Q: The target is a bacterial peptidyl-prolyl cis-trans isomerase: MLKTITAAAVLLFASQAVAADLKIEDLEVGTGATATPGSTVTVDYTGWLEDGTKFDSSLDRNDPFTFQLGAGRVIKGWDQGIEGMKEGGVRKLTIPPEMAYGNRAVGGGLIPANSTLIFEVELHDVDK

The starting nanobody, numbered sequentially along its chain, is: QVQLVEYGGGSVQAGGYLRLSCVASGSISSLFGVGWYRQAPGKERELVASIYRGGITEYADSVKGRFTISRDNAKNTVYLQMNSLKPEDTAVYYCAALRLPMPTGHYWGQGTQVTVSS

A: All structures and binding effects here are a model's predictions, not measurements.

Q: What does p.Ser29Thr/p.Ser30Thr do to affinity?

A: It leaves predicted affinity about the same. In CDR1, residue 29 still only grazes target Arg61, while Thr30 now rests against target Asp63. That extra contact brings no evident benefit, so the starting design remains the parent.

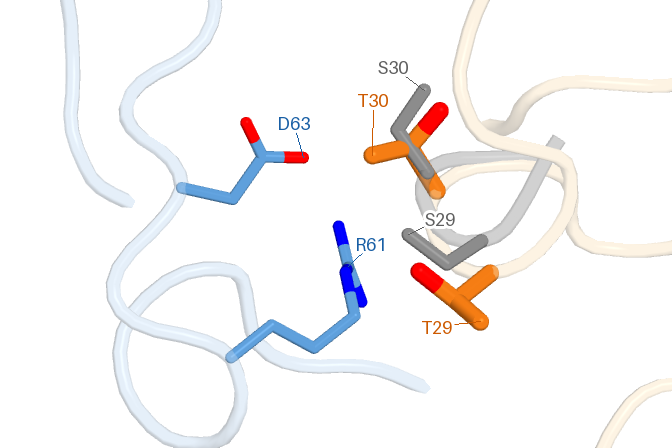
Mutations p.Ser29Thr/p.Ser30Thr near target Arg61 and Asp63, with old side chains gray, new ones orange and target residues blue. Only one of the repeated predictions is pictured each time, with dashes for its possible hydrogen bonds; the text counts only contacts that most of the models share.

Q: Is p.Ser30Arg deleterious to binding?

A: No, it is predicted to be neutral. Serine only brushes target Asp63, whereas arginine forms a salt bridge with it. Binder Thr104 loses its hydrogen bond to target Arg104, perhaps offsetting that gain. The parent stays.

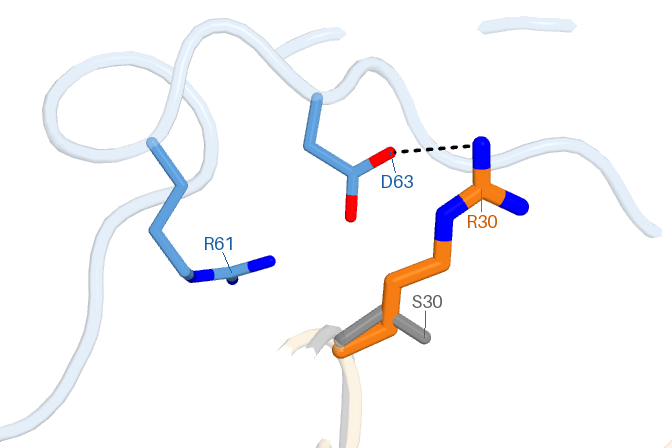
Mutation p.Ser30Arg with target Arg61 and Asp63.

Q: Is p.Ser30Thr/p.Pro101Ala a stronger binder than the parent?

A: No, it is predicted to be far weaker, and cannot be placed reliably on the target. In the parent, CDR3 Pro101 occupies a hydrophobic pocket of target Tyr45, Phe65, Val74, Trp78 and Phe119. Since Thr30 is tolerated in the first trial, losing the proline is the likelier cause.

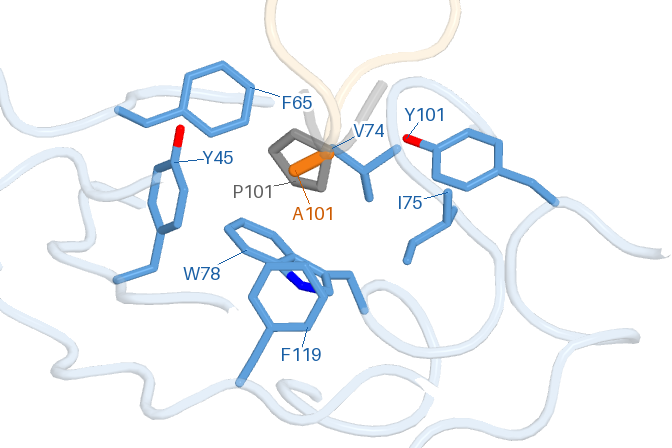
Mutation p.Pro101Ala with target Tyr45, Phe65, Trp78 and Phe119.

Q: What is the expected effect of p.Ser30Arg/p.Leu100Val?

A: It is expected to enhance binding, and becomes the parent. The pose shifts. In CDR3, Leu100 lies against target Phe55 and Tyr101; the shorter valine meets target Phe55, Asp56 and Ile111, its backbone hydrogen-bonding to Asp56 and Tyr101 instead of Tyr45. Binder Arg30 bonds to the backbone of target Asp60, while binder Arg53 loses its salt bridge to target Asp56. Arg30 alone is neutral, which points to valine or the combination.

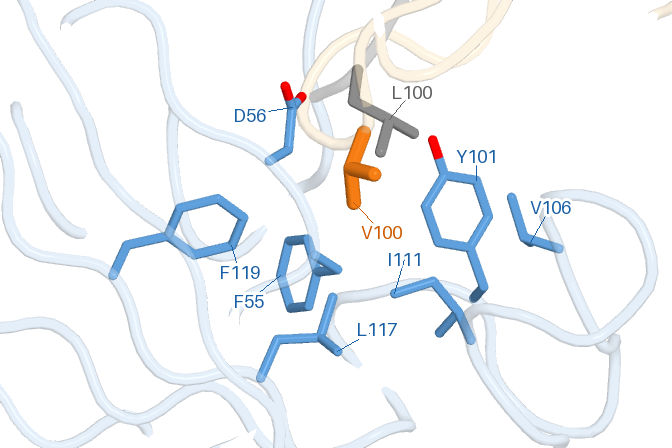
Mutation p.Leu100Val with target Phe55, Asp56, Tyr101 and Ile111.

Q: What does p.Arg53Trp/p.Pro101Ile do to affinity?

A: It sharply reduces predicted affinity. In CDR2, Trp53 leans on target Arg61, replacing arginine's faint contacts. Binder Ile101 keeps proline's pocket contacts and backbone bond to target Ile75, but CDR1 loses contacts with target Asp60 and Arg61. Neither mutation can be blamed separately.

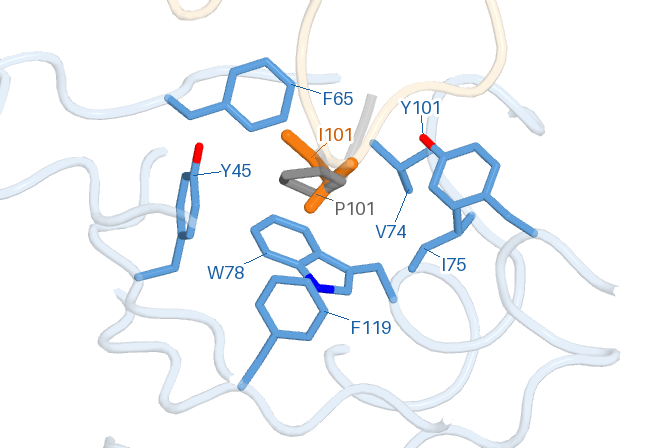
Mutation p.Pro101Ile with target Tyr45, Phe65, Ile75 and Trp78.

Q: Is p.Tyr52Trp deleterious?

A: Yes, severely so in the prediction. CDR2 Tyr52 lies against target Gly107 and Gly108, whereas tryptophan keeps only Gly107, and CDR1 again loses contacts. The larger ring may fit poorly against this glycine loop.

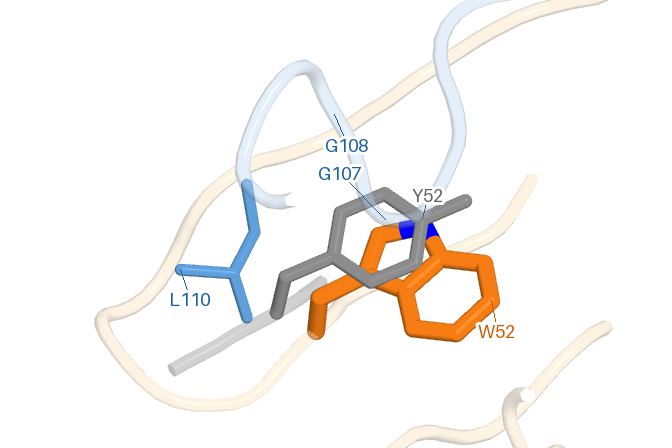
Mutation p.Tyr52Trp with target Gly107, Gly108 and Leu110.

Q: Does p.Arg53Asn/p.Pro101Ile bind more strongly than the parent?

A: No, modelled binding is weaker. Binder Asn53 only skims target Arg61, and binder Ile101 again fills the pocket. Binder Ile56 leaves target Gly108 and Leu110, and binder Val100 loses its bond to target Asp56. Both Ile101 variants fare poorly, casting suspicion on isoleucine, though neither isolates it.

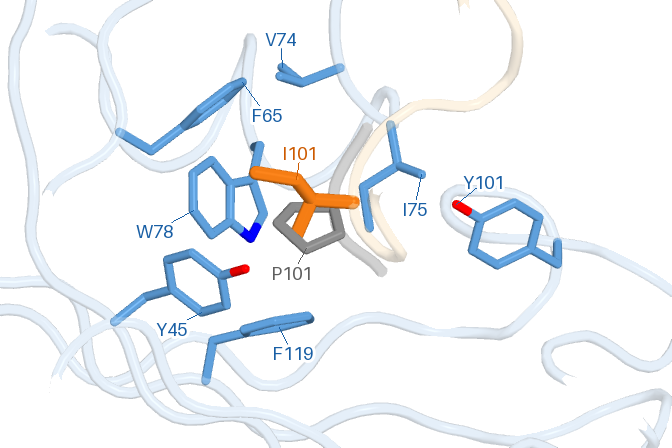
Mutation p.Pro101Ile with target Phe65, Trp78 and Phe119.

Q: What effect is expected from p.Met102Leu?

A: It is expected to diminish binding greatly. CDR3 Met102 presses against target Phe65, which leucine hardly reaches. Neighbouring residues gain contacts, but binder Arg30 loses target Asp60, and binder Tyr52 loses target Gly108. Methionine's longer, unbranched chain may be what fits here.

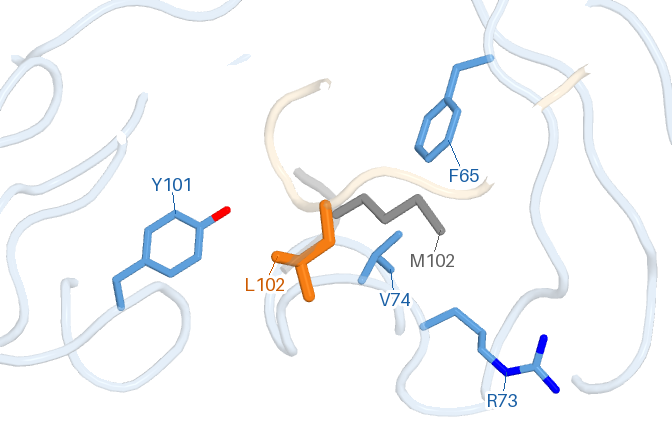
Mutation p.Met102Leu with target Phe65, Arg73 and Tyr101.

Q: How does p.Pro103Tyr change affinity?

A: It raises predicted affinity and is carried forward. This CDR3 proline touches target Val74 and Tyr101; tyrosine meets target Phe65, Arg73 and Val74. The pose shifts, leaving binder Pro101 against target Phe55 and Asp56. Binder Arg30 trades target Asp60 for a salt bridge with Asp63, and binder Arg53 regains its bridge to target Asp56. Removing proline's backbone constraint may let the loop settle differently.

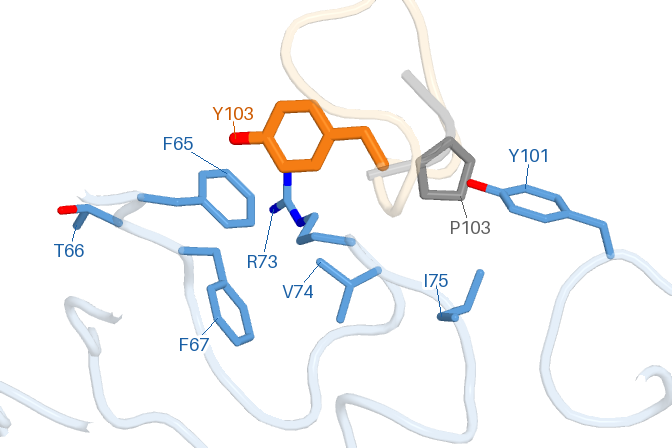
Mutation p.Pro103Tyr with target Phe65, Arg73 and Val74.

Q: Does p.Phe32Trp/p.Pro101Asp harm binding?

A: Yes, the predicted harm is large, and the pose is different. CDR1 residue 32 leaves target Gly107 and Leu110 for the pocket around Phe65 and Trp78, while binder Asp101 finds no stable contact. Burying a carboxylate near target Asp56 is plausibly costly, but either mutation could be responsible.

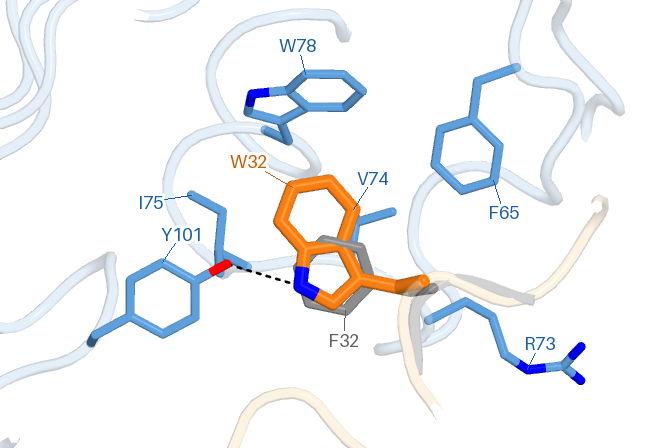
Mutation p.Phe32Trp with target Phe65, Val74 and Trp78, the old binder overlaid on the new pose.

Q: Is p.Pro101Phe a stronger binder than the parent?

A: No, it is computed to be far weaker. Phenylalanine enters the target's aromatic pocket, leaving proline's place beside Phe55 and Asp56. The pose shifts, and binder Arg30 and Arg53 lose their salt bridges. Filling the pocket from this position apparently costs a better overall arrangement.

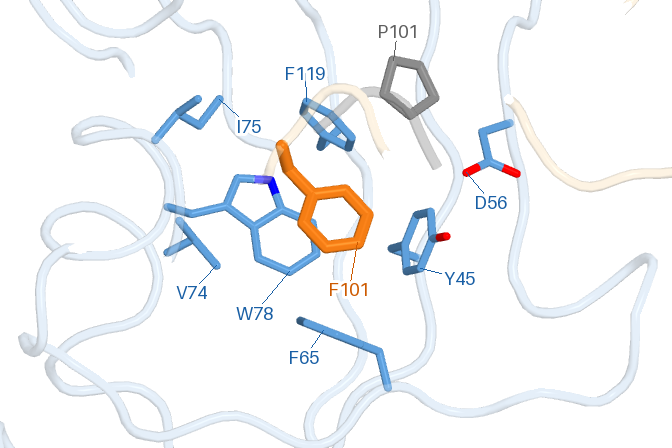
Mutation p.Pro101Phe with target Tyr45, Trp78 and Phe119, the old binder overlaid on the new pose.

Q: What is the expected effect of p.Gly105Glu?

A: Essentially no effect on binding is expected, and the parent stays. Neither residue makes a lasting target contact from this CDR3 position, which probably explains the tolerance.

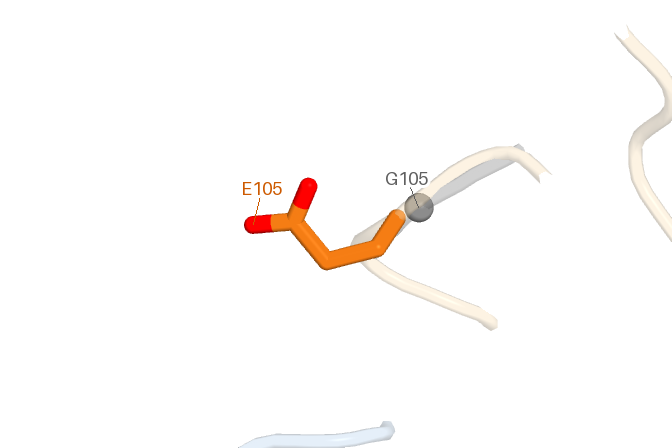
Mutation p.Gly105Glu, with no target residue near enough to draw.

Q: What does p.Arg99Leu do to affinity?

A: Predicted affinity is about unchanged, so arginine stays. CDR3 Arg99 forms a salt bridge with target Asp63 but sits near the positive target Arg61. Leucine gives up both attraction and repulsion and rests on target Phe65, seemingly an even trade.

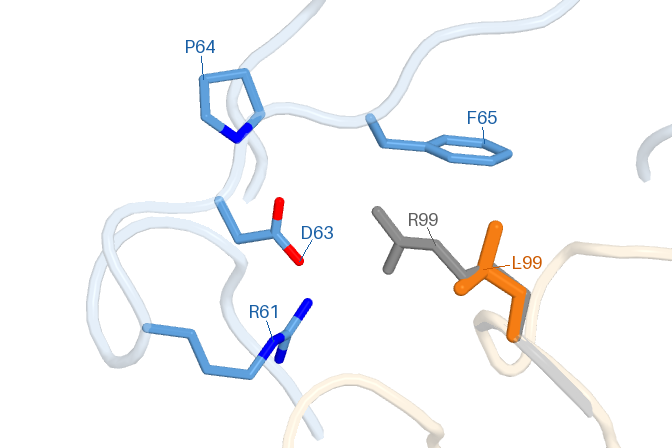
Mutation p.Arg99Leu with target Arg61, Asp63 and Phe65.

Q: Is p.Pro101Gly deleterious?

A: Yes, it is predicted to be. Glycine keeps the backbone bond to target Tyr101 and adds one to target Ile75, but loses the packing against target Phe55 and Asp56. The pose shifts, and binder Arg30 loses its salt bridge. Proline's shape and rigidity may both matter.

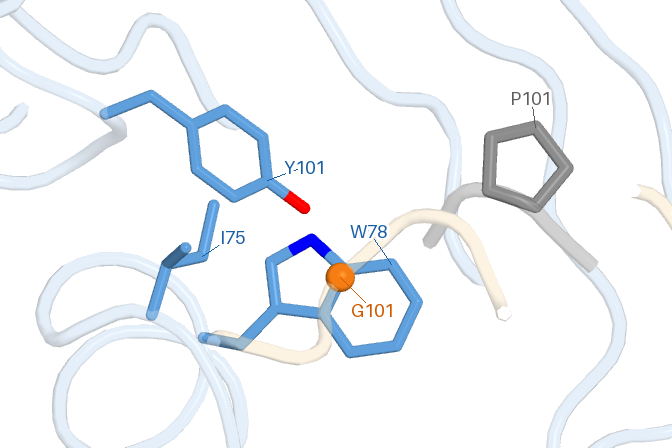
Mutation p.Pro101Gly with target Ile75, Trp78 and Tyr101, the old binder overlaid on the new pose.

Q: Is p.Tyr103Ala stronger than the parent?

A: Yes, predicted binding is stronger, and it becomes the parent. Alanine only grazes target Arg73 and Val74, while target Phe65 gains contact with binder Arg99 and loses it with binder Met102. These contacts do not clearly explain the gain. Tyrosine's ring is evidently dispensable, consistent with its benefit coming from replacing proline.

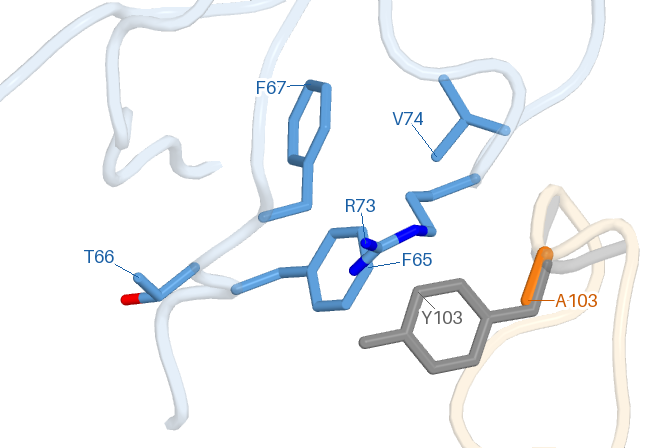
Mutation p.Tyr103Ala with target Phe65, Arg73 and Val74.

Q: What is expected of p.Pro101Gln?

A: It is expected to diminish binding greatly. Glutamine keeps contact with target Phe55 and the backbone bond to target Tyr101 but loses target Asp56, and binder Val100 comes off target Tyr45. A flexible polar chain probably cannot support the loop as proline does.

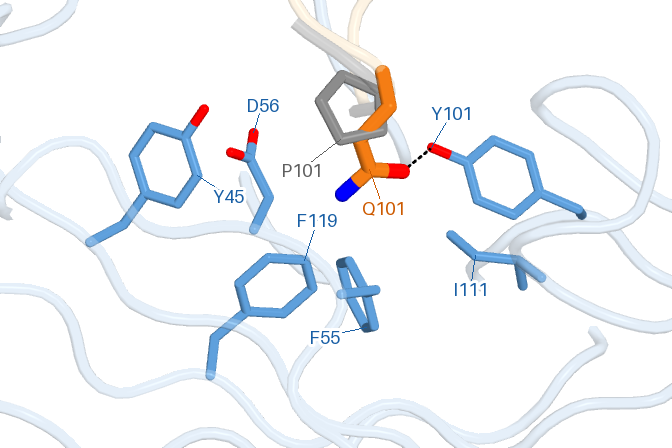
Mutation p.Pro101Gln with target Tyr45, Phe55, Asp56 and Tyr101.

Q: Which design is best overall?

A: The one carrying p.Ser30Arg/p.Leu100Val/p.Pro103Ala, predicted to bind far better than the start: QVQLVEYGGGSVQAGGYLRLSCVASGSISRLFGVGWYRQAPGKERELVASIYRGGITEYADSVKGRFTISRDNAKNTVYLQMNSLKPEDTAVYYCAALRVPMATGHYWGQGTQVTVSS

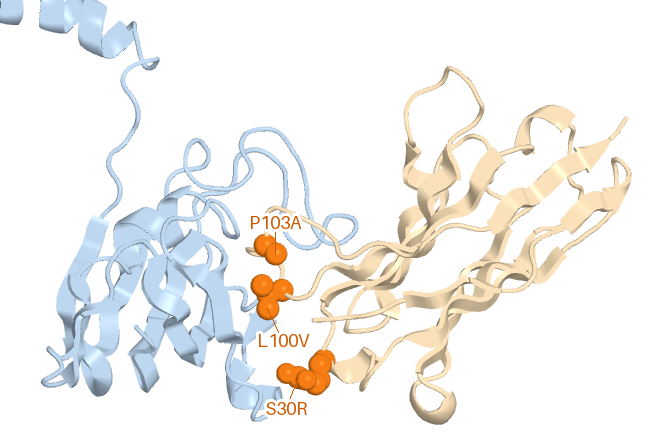
The final complex, target pale blue and binder pale orange, with side chains that differ from the start as orange spheres.

Q: What does this target want from a binder?

A: The predictions favor a hydrophobic CDR3 core. Compact Val100 meets target Tyr45 and Phe65, and Pro101 sits against target Phe55 and Asp56. Long, flexible Met102 ends up in the pocket of target Tyr45, Ile75, Trp78 and Phe119, its backbone bonded to target Ile75 and Tyr101. Small alanine is preferred at binder position 103, while Thr104 hydrogen-bonds to the backbone of target Gly72 and Arg73.

Around that core, binder Phe32, Tyr52 and Ile56 cover the target loop from Gly107 to Leu110. Binder Arg30 and Arg99 pair with target Asp63, and binder Arg53 with target Asp56, although adding or removing one bridge to Asp63 makes little predicted difference.

The predictions argue against replacing binder Pro101, putting leucine at 102 or enlarging Tyr52 to tryptophan. Added contacts alone are a poor guide when they disturb the rest of the interface.